The target is large ribosomal subunit protein bL17 from Thioalkalivibrio sulfidiphilus.

Target sequence: MRHRNSGRQLSRNSAHRKATLQNMTASLFRHEVIKTTLPKAKELRRVAEPLITLAKVDNVHKRRVAFARLRDKEMVGKLFQELGPRYQTRPGGYMRILKCGNRPGDNAPMAFVELVDRPELTEEAPAVESAKEE

Starting nanobody, numbered sequentially along its chain: QWQLVESGGGLVQAGGSLRLSCTASGFKSRITTNGWYRQTAGNEREWVAFIGYNGLTLYADSVKGRFTISRDNAKNTVYLQMNSLKPEDTAVYYCAAYTRSGDDEEHWGQGTPVTVSS

Computed backbone of the complex, before any changes:
């Protein structure tokens, strides 16, 4: 049995945490690089890497499972069309977490999170905006 | 044998500018991500900026708007343009490289000292 003695407040905090992780996962798939706190980066890995593994096989059922977890239709498309195929031969470890020291003020440990094993890109597009901090 | 060679450090007055360069050679795996860190005596190395494989740039809050990281893939060189320098920017600046293989080894230059006088 889980320790849910506090009732509604713990459930609400869990729902907010889940929504934050969904948004961060979508942001990671969109930008392939984000900045967040080190604890959130570790949690992000636990959510994002299974989704990439799921996307190695593209069918309607797996897309529905991914949508239920991501709630972002565009990023489900990218996940199955680009990320799953990209990592087809890699058994896991699709993300790199790079420690960026502590944030001034609150001293929160920060991390840069990126997808690894990229195909070569000849990017001519303008630089994308800074990764969102959560 | 791989090398990362930093250059461009020196002494500058507050409000001035410097451009650091870091040229990579001898890497067996393609570099996908470059970064700059800095360190003052007795402290941990502090992250300054990253440039990712897709050109996305990220900056520490203390340098946003003043520093710009860029990369010339043809020359295997990453740059840090530092404007509006402050005395607290005084540090040894280290170039970092991360390869496509993803995780095994952090690759660091020897560092280039930057001193900003008040």
């Amino acid at each position: 049995m889980r320790h849910r003695n506090s009732g509604r407040q713990l459930s609400r905090n869990s729902a907010h945490r889940k929504a934050t992780l969904q948004n961060m996962t979508a942001s990671l798939f969109r930008h392939e690089v984000i900045k967040t706190t080190l604890p959130k980066a570790k949690e992000l890995r636990r959510v994002a890497e299974p989704l990439i593994t799921l996307a190695k096989v593209d069918n309607v059922h797996k897309r529905r499972v991914a949508f239920a977890r991501l709630r972002d239709k565009e990023m489900v498309g990218k996940l199955f069309q680009e990320l799953g195929p990209r990592y087809q031969t890699r058994p896991g470890g699709y993300m790199r977490i790079l420690k960026c020291g502590n944030r001034p003020g609150d001293n929160a440990p920060m991390a840069f999170v990126e997808l690894v094993d990229r195909p070569e890109l000849t990017e001519e597009a303008p630089a994308v905006e800074s990764a969102k901090e959560e | 044998q791989w090398q990362l060679v930093e250059s461009g450090g020196g002494l500058v007055q507050a409000g001035g500018s410097l451009r650091l360069s870091c040229t990579a050679s001898g890497f067996k795996s393609r570099i996908t991500t470059n970064g700059w860190y800095r360190q003052t005596a007795g402290n941990e190395r502090e992250w300054v900026a990253f440039i990712g494989y897709n050109g996305l740039t990220l900056y520490a809050d203390s340098v946003k708007g003043r520093f710009t990281i860029s990369r010339d893939n043809a020359k295997n060189t990453v740059y840090l343009q530092m404007n509006s320098l402050k005395p607290e920017d005084t540090a040894v600046y280290y170039c970092a490289a991360y390869t496509r293989s993803g995780d095994d080894e952090e690759h660091w230059g020897q560092g280039t000292p930057v001193t900003v006088s008040s």

Nothing here is measured: all structures and effects on binding are computed predictions.

## Candidate 1

Binder Leu58, in CDR2, rests against target Phe112. Does mutating Leu58 to Glu damage binding?

Result: It does; predicted binding suffers, and the starting design remains the current lead. No reliable pose emerges, but a charged carboxylate is plausibly a poor substitute for leucine beside an aromatic ring.

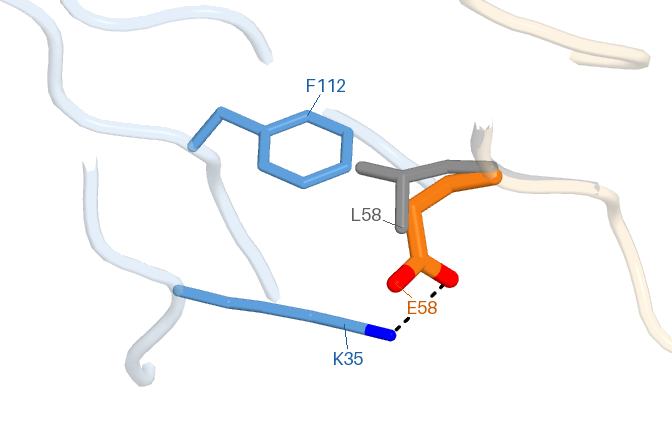
Leu58 to Glu, with the old side chain gray, the new one orange, and target Lys35 and Phe112 blue. Here and below, any dashes link polar atoms that lie close in one sampled model; the text follows the consensus of the predictions, so the two can differ.

## Candidate 2

Binder Tyr98, in CDR3, lies against target Arg96 and Leu98. Would Tyr98 to Trp make the nanobody bind any differently?

Result: Yes, it is predicted to bind more strongly and becomes the current lead. Tryptophan keeps the same partners, and its larger ring probably covers more of the leucine and the arginine's long side chain.

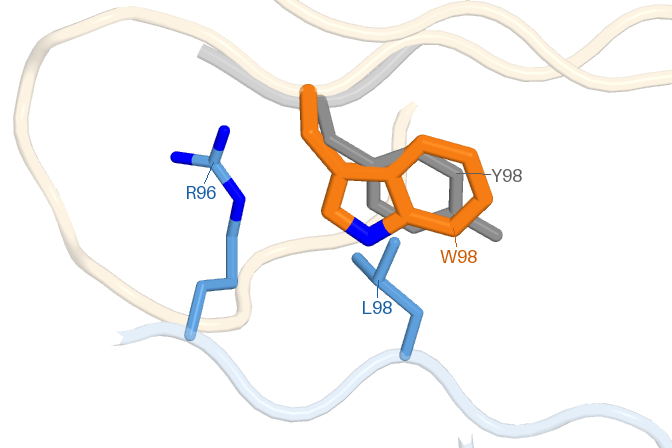
Tyr98 to Trp, with target Arg96 and Leu98.

## Candidate 3

Binder Thr32, in CDR1, hydrogen-bonds to target Arg96. Can you tell whether Thr32 to Asn improves affinity?

Result: Predicted affinity drops, so threonine stays. Asparagine bonds to target Asp117 instead, and the binder shifts. Despite new CDR1 contacts, binder Phe50 and Leu58 leave target Phe112, and binder Tyr37 loses its bond to the target's Lys99 backbone. These losses may outweigh the gains.

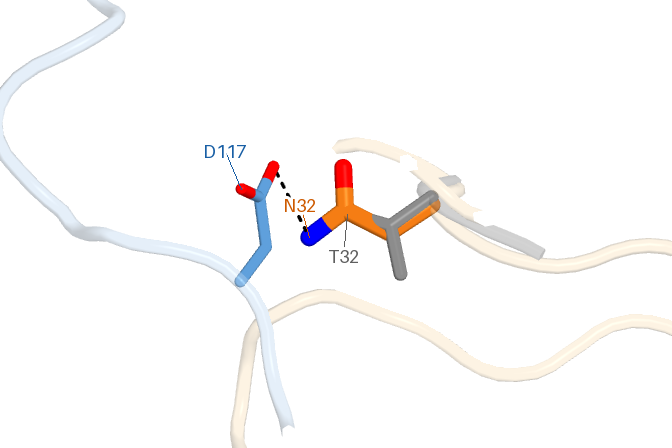
Thr32 to Asn, with target Asp117.

## Candidate 4

Binder Arg30, in CDR1, has no consistent partner on the target. What does Arg30 to Ile do to the interaction?

Result: Nothing notable; the modelled interaction holds, and the current lead stands. Isoleucine meets target Glu123 and Ala125 in an altered pose. Losses elsewhere, including the salt bridge from binder Asp104 to target Arg45, may cancel any benefit.

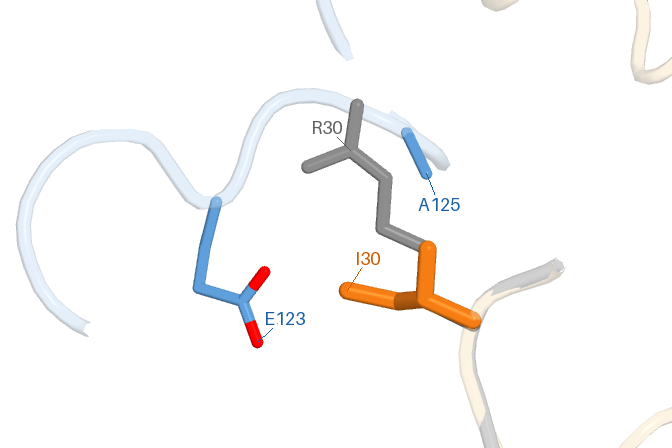
Arg30 to Ile, with target Glu123 and Ala125.

## Candidate 5

Binder Gly102, in CDR3, just grazes target Arg90, Gly93, Arg96 and Val116. Would you keep or drop Gly102 to Asp?

Result: Drop it; predicted binding suffers. Aspartate contacts target Gly93 and forms a salt bridge with Arg90, but the binder moves and its Asp104 loses target Arg45. Glycine's small size or flexibility may matter more here than a new charge pair.

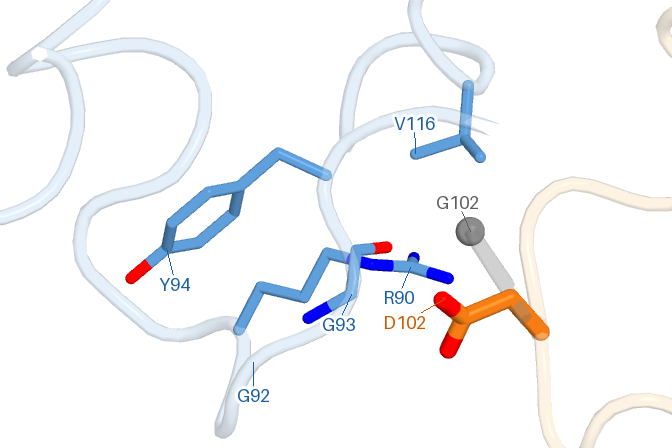
Gly102 to Asp, with target Arg90, Gly93 and Val116.

## Candidate 6

Binder Tyr53, in CDR2, hydrogen-bonds to target Glu32. Does Tyr53 to Lys leave binding unchanged?

Result: Yes, predicted binding is about the same, and tyrosine stays. Lysine only brushes target Asp117. As the pose adjusts, binder Asn54 bonds to the backbone of target Arg118 and Pro119, perhaps making up for the lost bond.

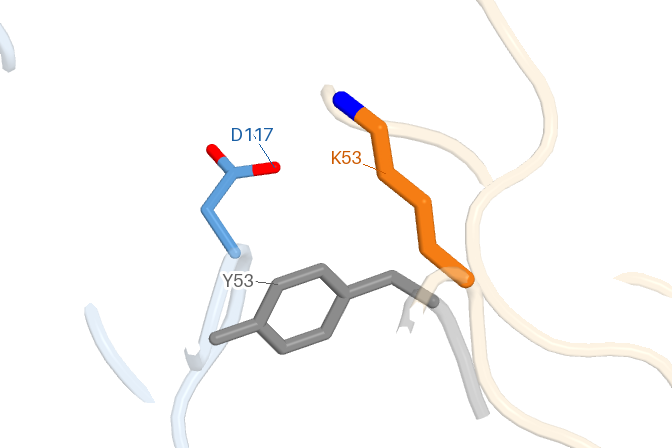
Tyr53 to Lys, with target Asp117.

## Candidate 7

Binder Phe50, in CDR2, sits against target Leu98, Cys100 and Phe112. Does Phe50 to Leu damage binding?

Result: It doesn't; predicted binding is stable, though the mutation is not adopted. Leucine retains only target Phe112, while binder Tyr53 picks up target Arg86, Leu115 and Val116. Those additions may compensate for the smaller hydrophobic side chain.

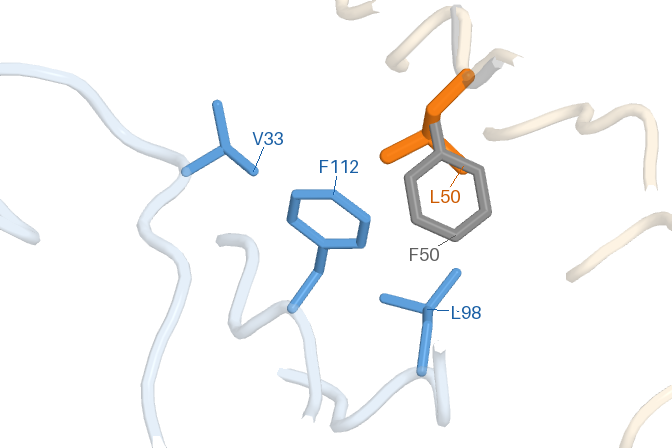
Phe50 to Leu, with target Val33, Leu98 and Phe112.

## Candidate 8

Binder Lys28, in CDR1, makes no lasting target contact. Would the Lys28 to Trp variant bind any differently from the current lead?

Result: Yes, more weakly in the prediction, so lysine stays. The variant cannot be placed on the target with confidence, and the contacts offer no explanation.

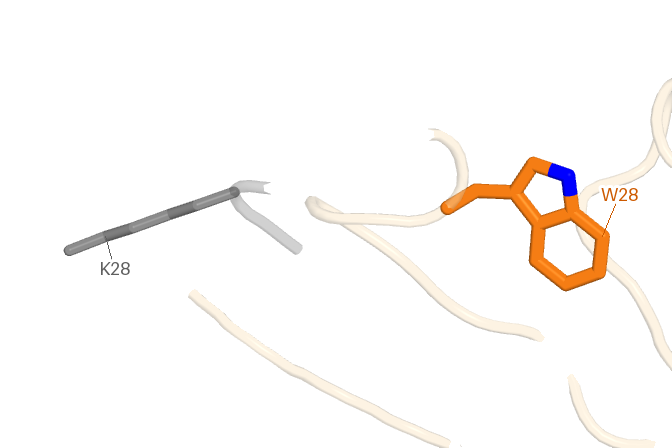
Lys28 to Trp, with no target residue near enough to draw.

## Candidate 9

In the current lead, CDR2's Leu58 touches both Val33 and Phe112 of the target. Does Leu58 to Gly improve affinity?

Result: No, predicted affinity drops, and leucine is retained. The pose is again uncertain. Glycine removes the side chain and glutamate makes it charged, so both results suggest that this patch needs a hydrophobic partner.

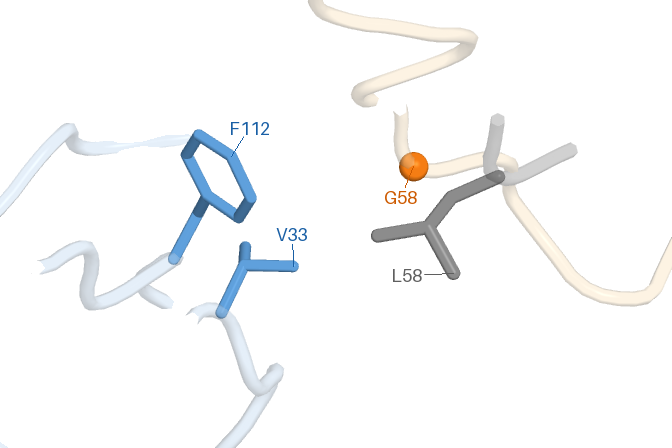
Leu58 to Gly, with target Val33 and Phe112.

## Candidate 10

Binder Thr99, in CDR3, hydrogen-bonds through its backbone to target Arg96. What does Thr99 to Tyr do to the interaction?

Result: Little; the computed interaction holds, and the current lead is unchanged. The backbone bond survives, which probably explains the tolerance. A shift in pose costs binder Thr32 its bond to target Arg96 but adds contacts along the target's C-terminal tail.

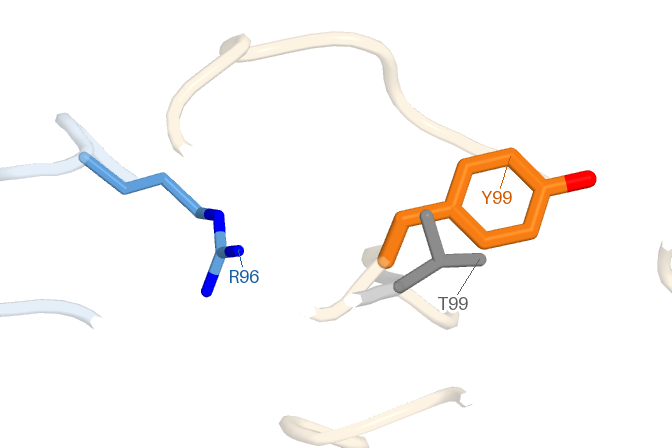
Thr99 to Tyr, with target Arg96.

## Candidate 11

Binder Arg100, in CDR3, leans on target Asp117, and its backbone bonds to target Arg90. Would you keep or drop Arg100 to Val?

Result: Either way; predicted binding hardly moves, and arginine stays. Valine gives up the Asp117 contact but preserves the backbone bond. In the shifted pose, a salt bridge from binder Arg30 to target Glu124 may offset the loss.

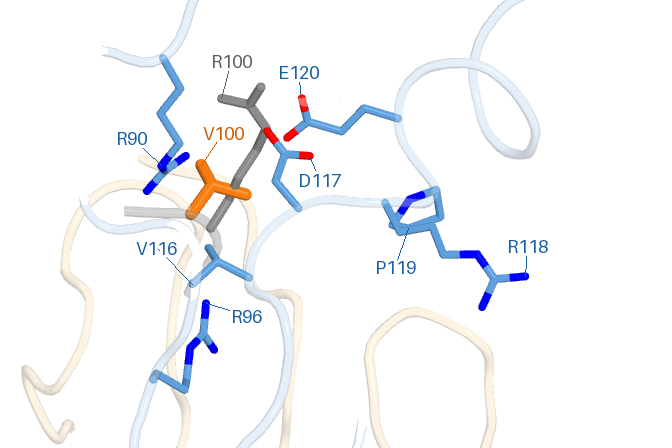
Arg100 to Val, with target Arg90, Arg96 and Asp117.

## Candidate 12

Binder Asp103, in CDR3, makes only glancing contact with target Arg96. Does Asp103 to Val leave binding unchanged?

Result: No, predicted binding goes up, and Val103 joins Trp98 in the current lead. Valine nestles against target Gly93 and Arg96, and its backbone hydrogen-bonds to that arginine. A compact nonpolar group apparently fits better than a charge that forms no steady salt bridge.

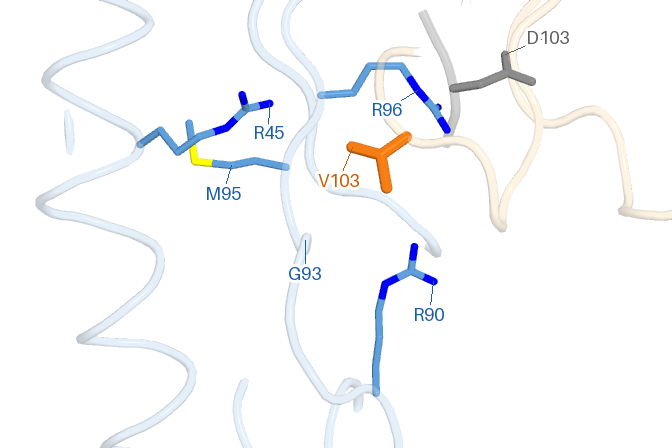
Asp103 to Val, with target Arg45, Gly93 and Arg96.

## Candidate 13

Binder Leu56, in CDR2, contacts target Val33. Does Leu56 to Val damage binding?

Result: It doesn't; modelled binding is stable, and the current lead keeps leucine. The shorter valine has no steady partner. The binder resettles, its Arg100 releasing target Asp117 while its Ser29 and Arg30 bond to target Glu120, possibly an even trade.

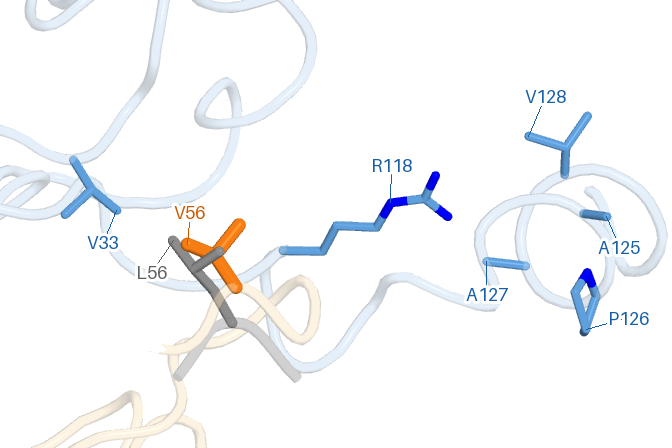
Leu56 to Val, with target Val33, Arg118 and Ala125 through Val128.

## Candidate 14

Binder Asn54, in CDR2, hydrogen-bonds to target Arg118 and touches Glu120. Would Asn54 to Met make the nanobody bind any differently?

Result: No, essentially no difference is predicted, so asparagine stays. Methionine loses the bond and merely skims target Pro126 through Glu129. The pose changes, and new CDR1 bonds to target Glu120 may compensate.

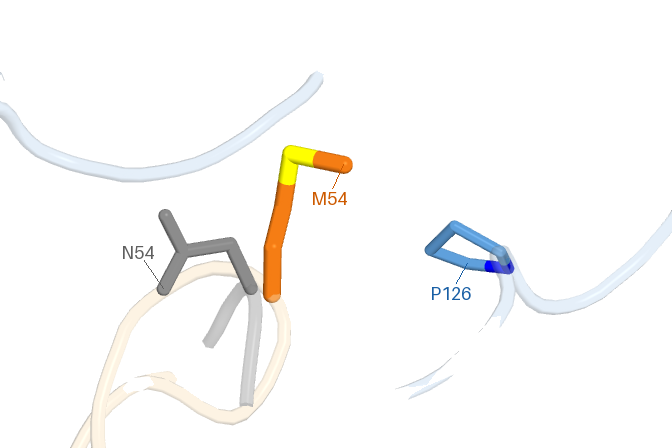
Asn54 to Met, with target Pro126.

## Candidate 15

Binder Leu56 still rests on target Val33. Can you tell whether Leu56 to Met improves affinity?

Result: Predicted affinity probably drops, and the mutation is set aside. Methionine keeps the Val33 contact, but binder Tyr37 loses its bond to the target's Lys99 backbone, and binder Arg100 leaves target Asp117. Since valine is tolerated, the longer chain may be unsettling other contacts, though the cause is unclear.

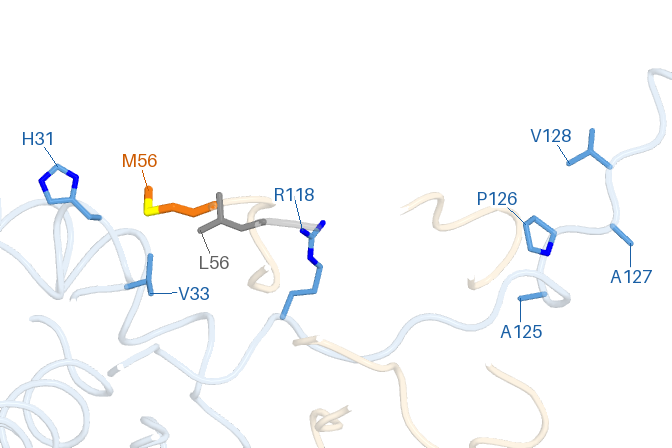
Leu56 to Met, with target His31, Val33 and Arg118.

## Candidate 16

Binder Gly52, in CDR2, scarcely reaches target Arg118. What does Gly52 to Phe do to the interaction?

Result: It tightens the predicted interaction and is carried forward. The new ring lies against target Val33, Leu98 and Glu114, probably filling space that glycine leaves empty over a largely hydrophobic surface.

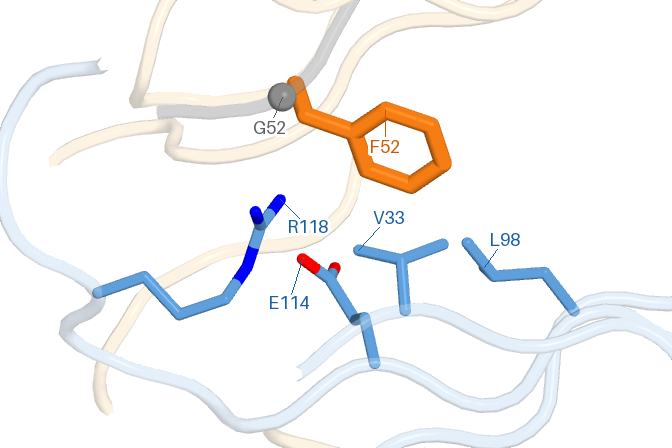
Gly52 to Phe, with target Val33, Leu98, Glu114 and Arg118.

## What the predictions favor

The best design combines Tyr98 to Trp, Asp103 to Val and Gly52 to Phe. It is predicted to bind far better than the starting design, with moderate confidence in the modelled interface.

Final sequence: QWQLVESGGGLVQAGGSLRLSCTASGFKSRITTNGWYRQTAGNEREWVAFIFYNGLTLYADSVKGRFTISRDNAKNTVYLQMNSLKPEDTAVYYCAAWTRSGVDEEHWGQGTPVTVSS

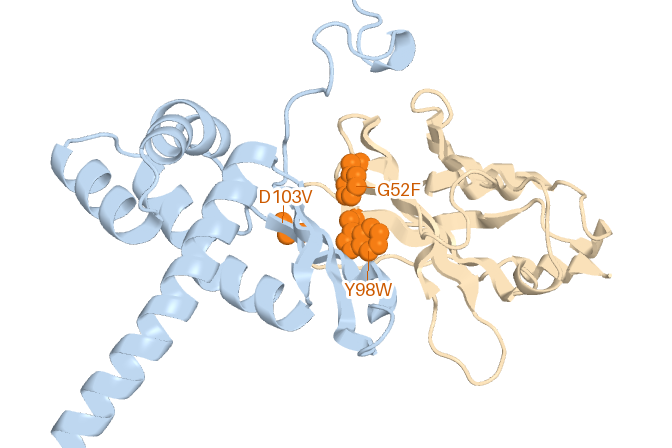
The whole final complex, with the target pale blue, the binder pale orange and the mutated side chains as orange spheres.

The predictions favor hydrophobic coverage of the target's strand residues Val33, Leu98, Cys100 and Phe112. Binder Trp47, Phe50, Phe52 and Leu58 supply most of it, with leucine tolerated at position 50. Around target Arg96, they favor a large aromatic at binder position 98 and a compact nonpolar side chain at 103.

Polar links frame this core: binder Thr32 to target Arg96, binder Thr33 to target Glu114, binder Tyr37 to the target's Lys99 backbone, and binder Asp104 to target Arg45. Binder positions 99 and 100 bond through their backbones and accept the replacements tried, while extra contacts with the target's tail bring no clear predicted gain.

The predictions disfavor glutamate or glycine at binder position 58, asparagine at 32, aspartate at 102, tryptophan at 28 and probably methionine at 56. Overall, they reward nonpolar side chains that fill out the existing interface without displacing the binder.